The target is heat shock cognate 70: MVSEAEKYKNEDEAQKQRIGAKNALESYAYNMKSTMEDDKMKNKVSEDARKTVIDKCAEAVDWLDKNQTAEKDEFEYQHKKLEKVCQPIITKLYQAGGTPEGGMPSGMPGGGMPVGFAGTT

The starting nanobody, numbered sequentially rather than by an antibody scheme: QVQLQESGGGLVQAGESLRLSCAASGGTSNLFSMGWFRQAPGKEREFVASIYVSSGYTYAMDFVKGRFTISRDNSKNTLYLQMNSLKPEDTAVYYCAAMAPRPDSYPGILDFYWGQGTQVTVSS

Co-folded model of the target and the binder:
Amino acid sequence: MVSEAEKYKNEDEAQKQRIGAKNALESYAYNMKSTMEDDKMKNKVSEDARKTVIDKCAEAVDWLDKNQTAEKDEFEYQHKKLEKVCQPIITKLYQAGGTPEGGMPSGMPGGGMPVGFAGTT
Amino acid sequence: QVQLQESGGGLVQAGESLRLSCAASGGTSNLFSMGWFRQAPGKEREFVASIYVSSGYTYAMDFVKGRFTISRDNSKNTLYLQMNSLKPEDTAVYYCAAMAPRPDSYPGILDFYWGQGTQVTVSS
Repeated sequence: MVSEAEKYKNEDEAQKQRIGAKNALESYAYNMKSTMEDDKMKNKVSEDARKTVIDKCAEAVDWLDKNQTAEKDEFEYQHKKLEKVCQPIITKLYQAGGTPEGGMPSGMPGGGMPVGFAGTT
Repeated sequence: QVQLQESGGGLVQAGESLRLSCAASGGTSNLFSMGWFRQAPGKEREFVASIYVSSGYTYAMDFVKGRFTISRDNSKNTLYLQMNSLKPEDTAVYYCAAMAPRPDSYPGILDFYWGQGTQVTVSS
């Protein structure tokens, strides 16, 4: 049997998880949009792919503004939906050896530039 | 910021298996994806495989053709690379990478973070 105090604690934890899912979607959308808007992405990602990601991230932000009382599962669904759109672009960034300049390996002498991933052959 | 530490490298014979691990710490709640790269002596660093944190989707390059499997243990924030049927041409330093927001950017700009690497040597 759940006591009155434990019932109230469980409801509070559910609300924390809901807010967590909302914040995760919001952070994902803003961070991905800002990354694609960075001029350093021009050499890594096509204009069409950048525009698609930017537009879809803006859609997610707009959805968030209109659905602030949504449930955890709705935020998570929107997050996974957005991630599927971004997934091919992120895969291409991996294939290119990372983001521009900021992809420098911390333990690797001589460079953050992707050697070999720039298609030199 | 995210910090990555690889382990599990070593010297093995052709045909044997190794499992690489990469422990992630420091800001792991913001991980977008993780992956493995390798660099053989005198060669350019090459992408091996990646995994997406939220969806769990994986991608691996054709040159590992089902021999390597990437996976992640969400409870431990640990990335794995299971390497089977190892060949001498798999000899390389293997690097763990993560895609996560830079802590000094606002709004966060995603960047790659790298481990120090672990040596895998496959003798014939």

All structures and binding outcomes here are computed predictions, not measurements.

## Candidate 1

Met99→Glu alters a CDR3 residue that grazes target Ile90, Leu93 and Tyr94. With it in place, predicted binding is far weaker than for the starting design, which remains the current lead. No reliable pose emerges, but a charge probably suits this hydrophobic patch poorly.

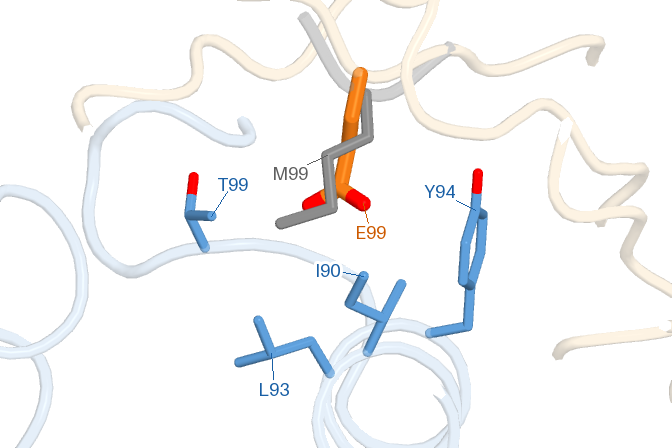
Met99→Glu overlaid on the earlier pose (old side chain gray, new orange), with target Ile90, Leu93 and Tyr94 (blue). Only one of the repeated predictions is pictured each time, with dashes for its possible hydrogen bonds; the discussion ignores those that don't recur across predictions.

## Candidate 2

Phe32→Leu/Met34→Leu/Ile109→Thr spans two loops. In CDR1, Phe32 rests against target Tyr28 and Met32, and Met34's backbone hydrogen-bonds to target Tyr94; in CDR3, Ile109 meets target Ser34. The model estimates diminished binding. The pose is uncertain, and no single mutation can be blamed.

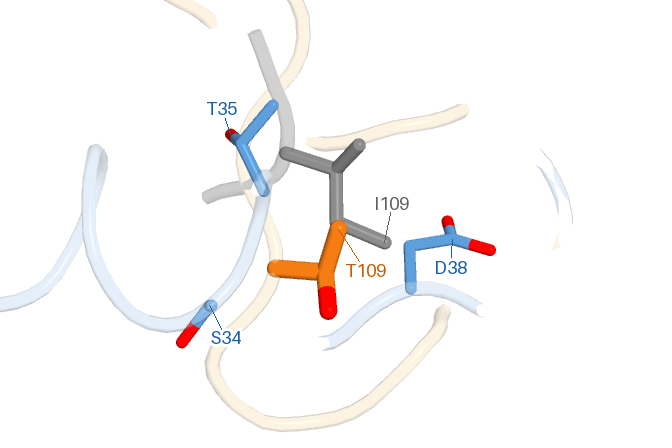
Ile109→Thr beside target Ser34, Thr35 and Asp38.

## Candidate 3

Leu110→Phe enlarges a CDR3 residue lying against target Asn31 and Thr35, its backbone bonded to the latter. The predicted bottom line is much poorer binding. The binder cannot be placed reliably; the ring may be too bulky here.

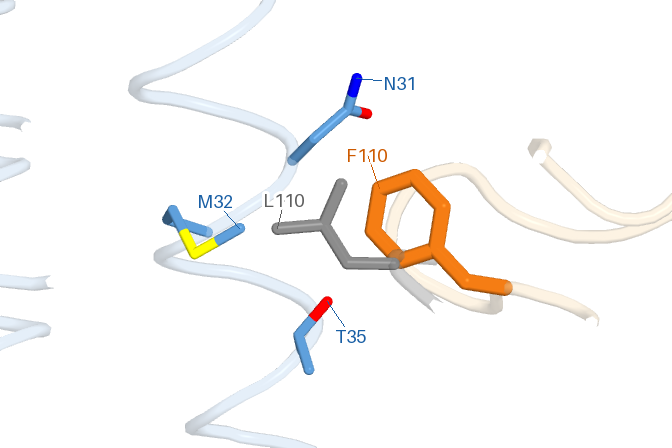
Leu110→Phe beside target Asn31, Met32 and Thr35.

## Candidate 4

Phe112→Val shrinks a CDR3 side chain touching target Leu93 and Tyr94. It yields a tighter predicted binder, which becomes the current lead. Valine meets target Tyr94 and Gly97, while a shifted pose brings binder Phe32 against target Asn31 and binder Met99 against target Leu93. This resettling may explain the gain.

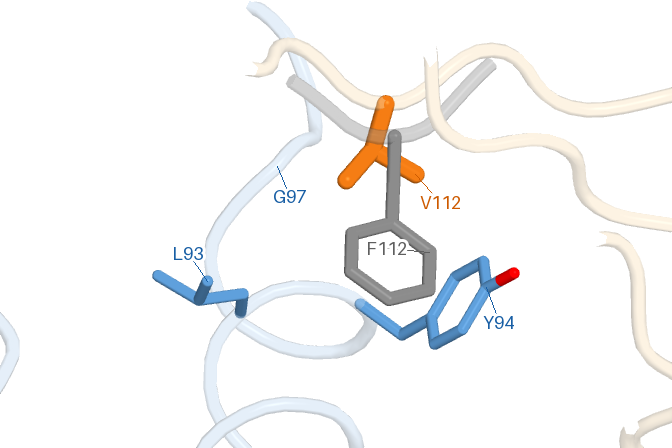
Phe112→Val, with the old binder overlaid on the new pose, beside target Leu93, Tyr94 and Gly97.

## Candidate 5

Ser54→Tyr/Ala97→Met/Leu110→Asn changes CDR2 and CDR3. Ser54 brushes target Ala24 and His79, Ala97 contacts target Tyr94, and Leu110 meets target Asn31 and Thr35. In the model, the combination seems to hurt binding badly. Without a trustworthy pose, lost hydrophobic contact at binder position 110 is only one possible cause.

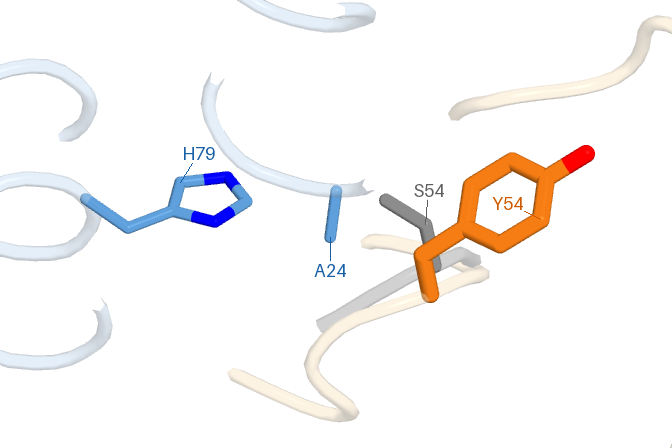
Ser54→Tyr overlaid on the earlier pose, near target Ala24 and His79.

## Candidate 6

Ser50→Leu replaces a CDR2 residue that just reaches target Gln87. If it is made, the binder is expected to bind better, so it joins the current lead. Leucine lightly touches target Gln87, Ile90 and Thr91. As the pose shifts, binder Met99 gains a backbone hydrogen bond to target Tyr94 and binder Trp114 meets target Gly98, suggesting a partly indirect benefit.

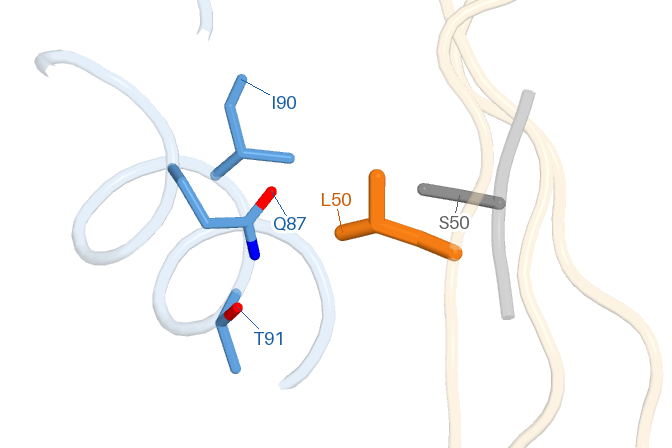
Ser50→Leu beside target Gln87, Ile90 and Thr91.

## Candidate 7

Tyr59→Met/Ile109→Arg/Val112→Phe includes a return to the original phenylalanine. In CDR2, Tyr59 contacts target Gln87; in CDR3, Ile109 contacts target Ser34 and Asp38, and Val112 target Tyr94. With these mutations in place, predicted binding is stronger, and all three enter the current lead.

Met59 meets target Thr91, and Phe112 covers target Leu93, Tyr94 and Gly98. Arg109 forms a salt bridge with target Asp38, despite the target's positive Lys40 nearby. That pairing plausibly helps, but its contribution is not isolated.

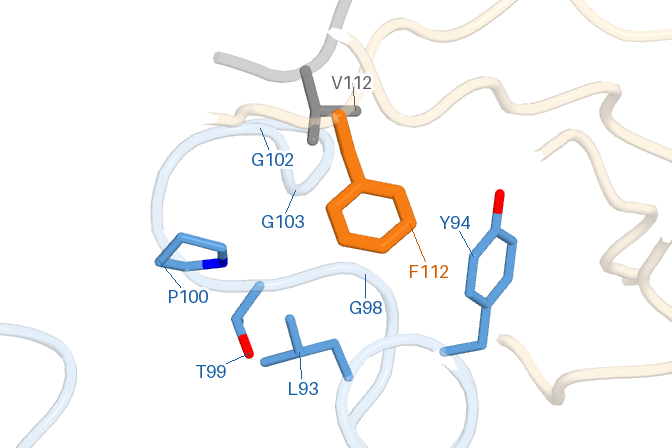
Val112→Phe beside target Leu93, Tyr94 and Gly98.

## Candidate 8

Tyr106→Trp/Phe112→Trp/Tyr113→Gln alters CDR3. Tyr106 lies against target Ser27 and Tyr30, Phe112 against target Leu93, Tyr94 and Gly98, and Tyr113 has no stable partner. The model estimates sharply diminished binding. Trp106 adds target Glu26, Trp112 meets target Tyr94 and Pro100, and Gln113 stays free. The larger rings may displace the binder, whose Ser33 loses its hydrogen bonds to target Tyr94.

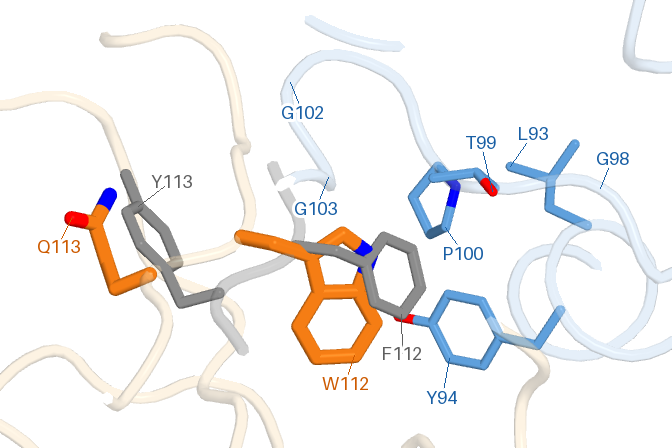
Phe112→Trp/Tyr113→Gln near target Leu93, Tyr94 and Pro100.

## Candidate 9

Asn30→Leu/Leu110→Phe/Asp111→Leu changes CDR1 and CDR3. Asn30 skims target Ser27, Leu110 contacts target Met32 and Thr35, and Asp111 sits near the target's like-charged Glu101. The computed verdict is much poorer binding. Neither new leucine finds a steady partner. Phe110 adds target Asn31 and Leu93 but loses the backbone bond to target Thr35, again suggesting a poor fit.

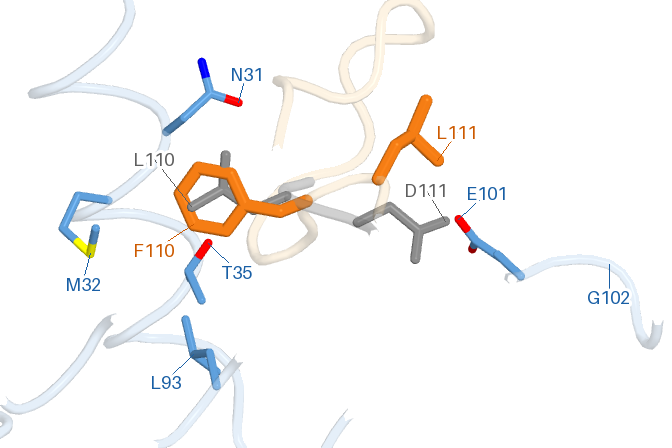
Leu110→Phe/Asp111→Leu near target Met32, Thr35 and Glu101.

## Candidate 10

Ser33→Leu replaces a CDR1 residue that hydrogen-bonds to target Tyr94 through both backbone and side chain. It yields a far looser predicted binder. Leucine still touches the tyrosine, but both bonds vanish, as does that from binder Met34. New backbone bonds from binder Gly35 and Ala97 apparently cannot compensate.

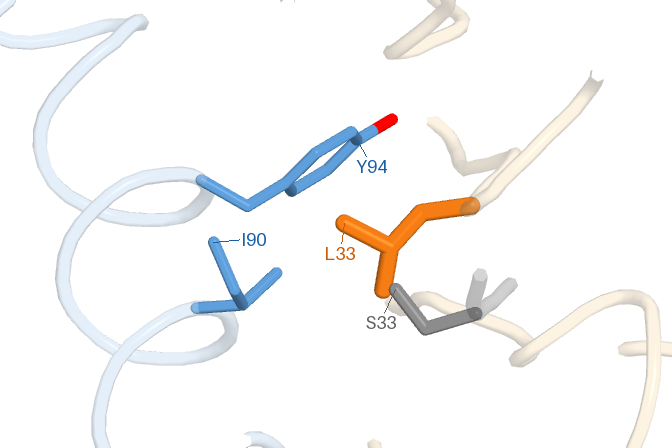
Ser33→Leu beside target Ile90 and Tyr94.

## Candidate 11

Ser33→Tyr gives the same partner of target Tyr94 a hydroxyl-bearing ring. In the model, this seems to hurt binding greatly. Tyr33 hydrogen-bonds to target Tyr28 and touches target Ile90 and Tyr94, but binder positions 33 and 34 lose their bonds to Tyr94. Serine's small size probably matters alongside its hydroxyl.

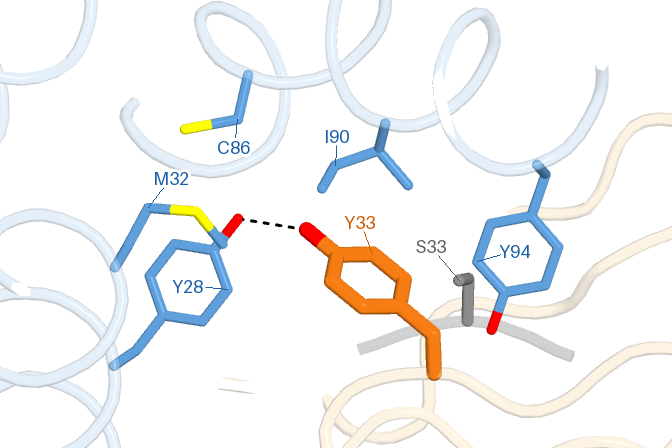
Ser33→Tyr among target Tyr28, Ile90 and Tyr94.

## Candidate 12

Arg109→Lys exchanges the CDR3 residue salt-bridged to target Asp38. If it is made, the binder is expected to bind about equally well, and the current lead keeps arginine. Lysine preserves the bridge, suggesting that either positive side chain serves.

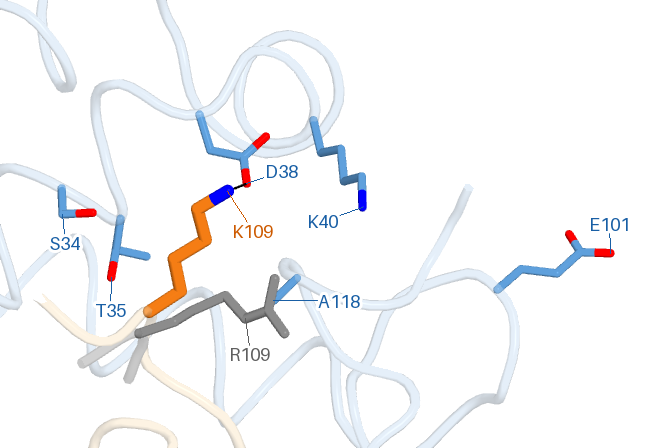
Arg109→Lys near target Asp38 and Lys40.

## Candidate 13

Tyr57→Ser removes a CDR2 ring that only grazes target Gln87. With serine in place, predicted binding is far weaker. Ser57 hydrogen-bonds to target Glu83, but the binder shifts: its framework Phe37 leaves target Gly97, and its Phe47 leaves target Tyr94 and Gln95. The ring's own contacts do not explain so large an effect.

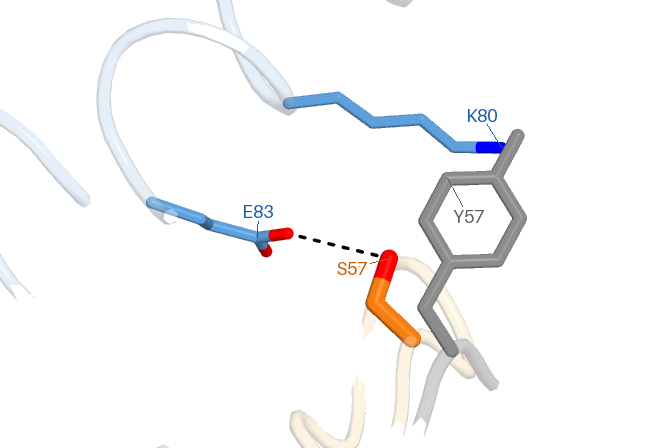
Tyr57→Ser, with the old binder overlaid on the new pose, near target Lys80 and Glu83.

## Candidate 14

Met34→Leu/Ser55→Asn/Tyr106→Arg changes every CDR. Met34's backbone bonds to target Tyr94, Ser55 hydrogen-bonds to target Glu83, and Tyr106 contacts target Ser27 and Tyr30. The model estimates greatly diminished binding. Leu34 and Asn55 make only glancing contacts, Arg106 makes no lasting one, and binder Tyr52 and Ser54 release target Glu83. Any of these losses could contribute.

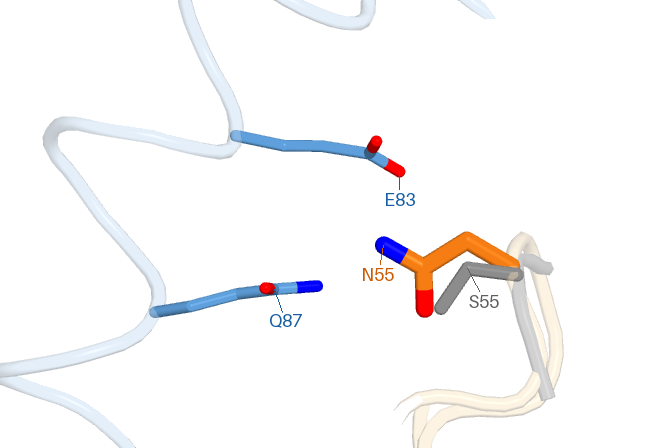
Ser55→Asn, with the old binder overlaid on the new pose, near target Glu83 and Gln87.

## Candidate 15

Met34→Leu/Arg109→Lys/Phe112→Gln alters the CDR1 and CDR3 partners of target Tyr94, Asp38 and the Leu93–Gly98 stretch, respectively. The predicted bottom line is much poorer binding. Leu34 loses its backbone bond, Lys109 keeps the bridge, and Gln112 touches target Tyr94 and Gly97. Since lysine alone is tolerated, suspicion falls on the other two.

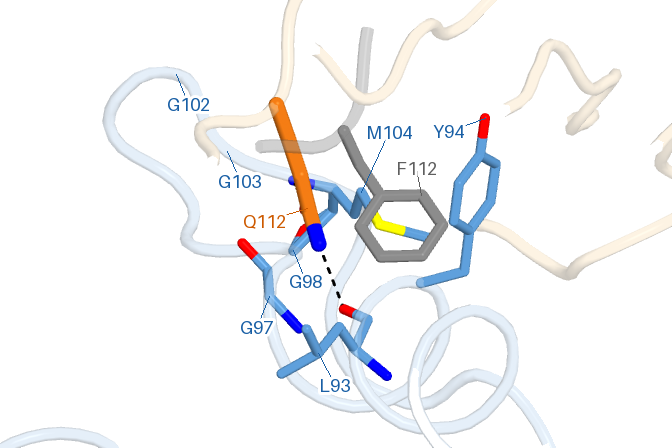
Phe112→Gln beside target Leu93, Tyr94 and Gly97.

## Candidate 16

Ser33→Phe/Ala98→Thr/Tyr106→Phe changes CDR1 and CDR3. Ser33 bonds to target Tyr94, Ala98 brushes it, and Tyr106 meets target Ser27 and Tyr30. The combination yields a far looser predicted binder. Phe33 gains hydrophobic contacts and keeps its backbone bond but lacks the hydroxyl. Thr98's contact stays slight, and Phe106 disengages. The serine's loss is a likely contributor, given its single mutations.

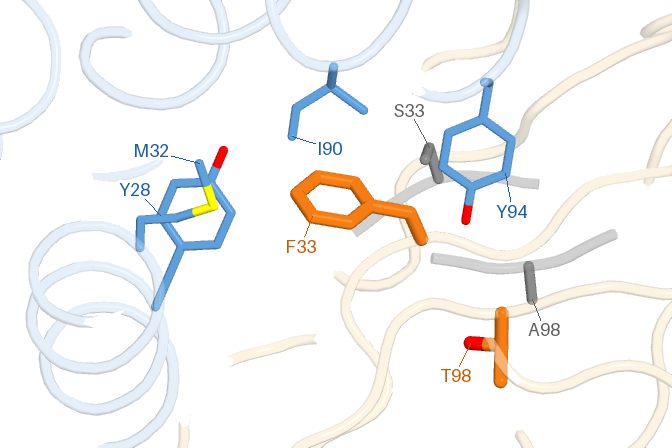
Ser33→Phe/Ala98→Thr among target Tyr28, Met32, Ile90 and Tyr94.

## Candidate 17

Ser55→Lys replaces a CDR2 residue whose backbone and hydroxyl both bond to target Glu83. In the model, this seems to hurt binding severely. Lysine lies against target Lys80 without forming a salt bridge to Glu83. Lost hydrogen bonds and the neighboring positive charge may both count against it.

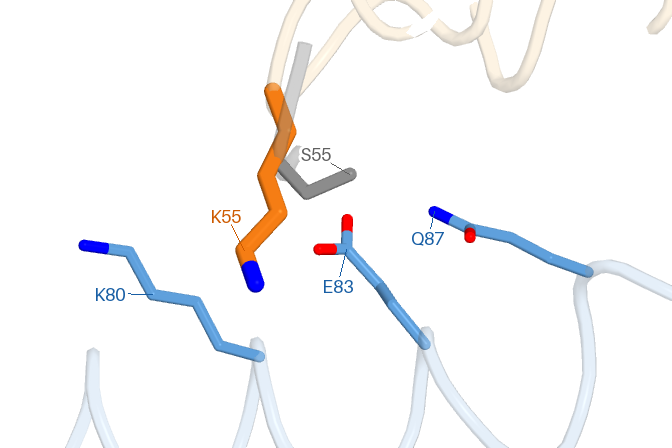
Ser55→Lys near target Lys80, Glu83 and Gln87.

## What the target wants

The best design is candidate 7, which carries Ser50→Leu/Tyr59→Met/Ile109→Arg and is predicted to bind far better than the start: QVQLQESGGGLVQAGESLRLSCAASGGTSNLFSMGWFRQAPGKEREFVALIYVSSGYTMAMDFVKGRFTISRDNSKNTLYLQMNSLKPEDTAVYYCAAMAPRPDSYPGRLDFYWGQGTQVTVSS

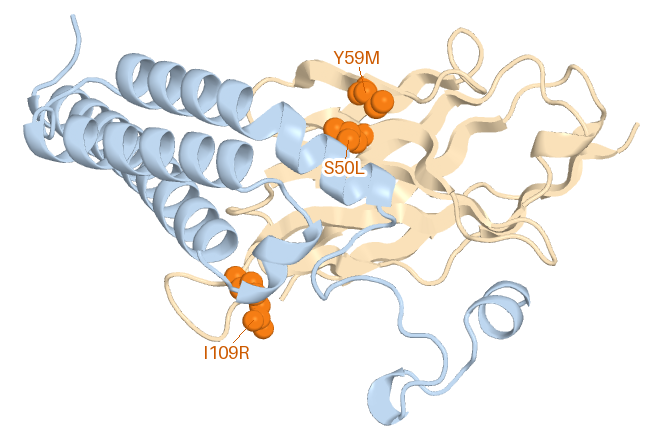
The final complex, with the target pale blue, the binder pale orange and side chains differing from the start as orange spheres.

The confidently modelled interface centers on target Tyr94, surrounded by binder Ser33, Met34, Phe37, Phe47, Leu50, Met99 and Phe112. Here the predictions favor a small hydrogen-bonding serine at 33 and hydrophobic side chains at 50, 99 and 112, where both valine and phenylalanine appear in improved designs.

On one flank, they favor binder Ser55 bonding to target Glu83, with binder Tyr57 retained. On the other, they favor binder Leu110 against target Met32 and Thr35, and accept arginine or lysine at 109 opposite target Asp38.

They disfavor bulk at binder position 33, lysine at 55, serine at 57, glutamate at 99 and phenylalanine at 110. Added contacts do not appear to repay the loss of established hydrogen bonds to target Tyr94, Glu83 or Thr35.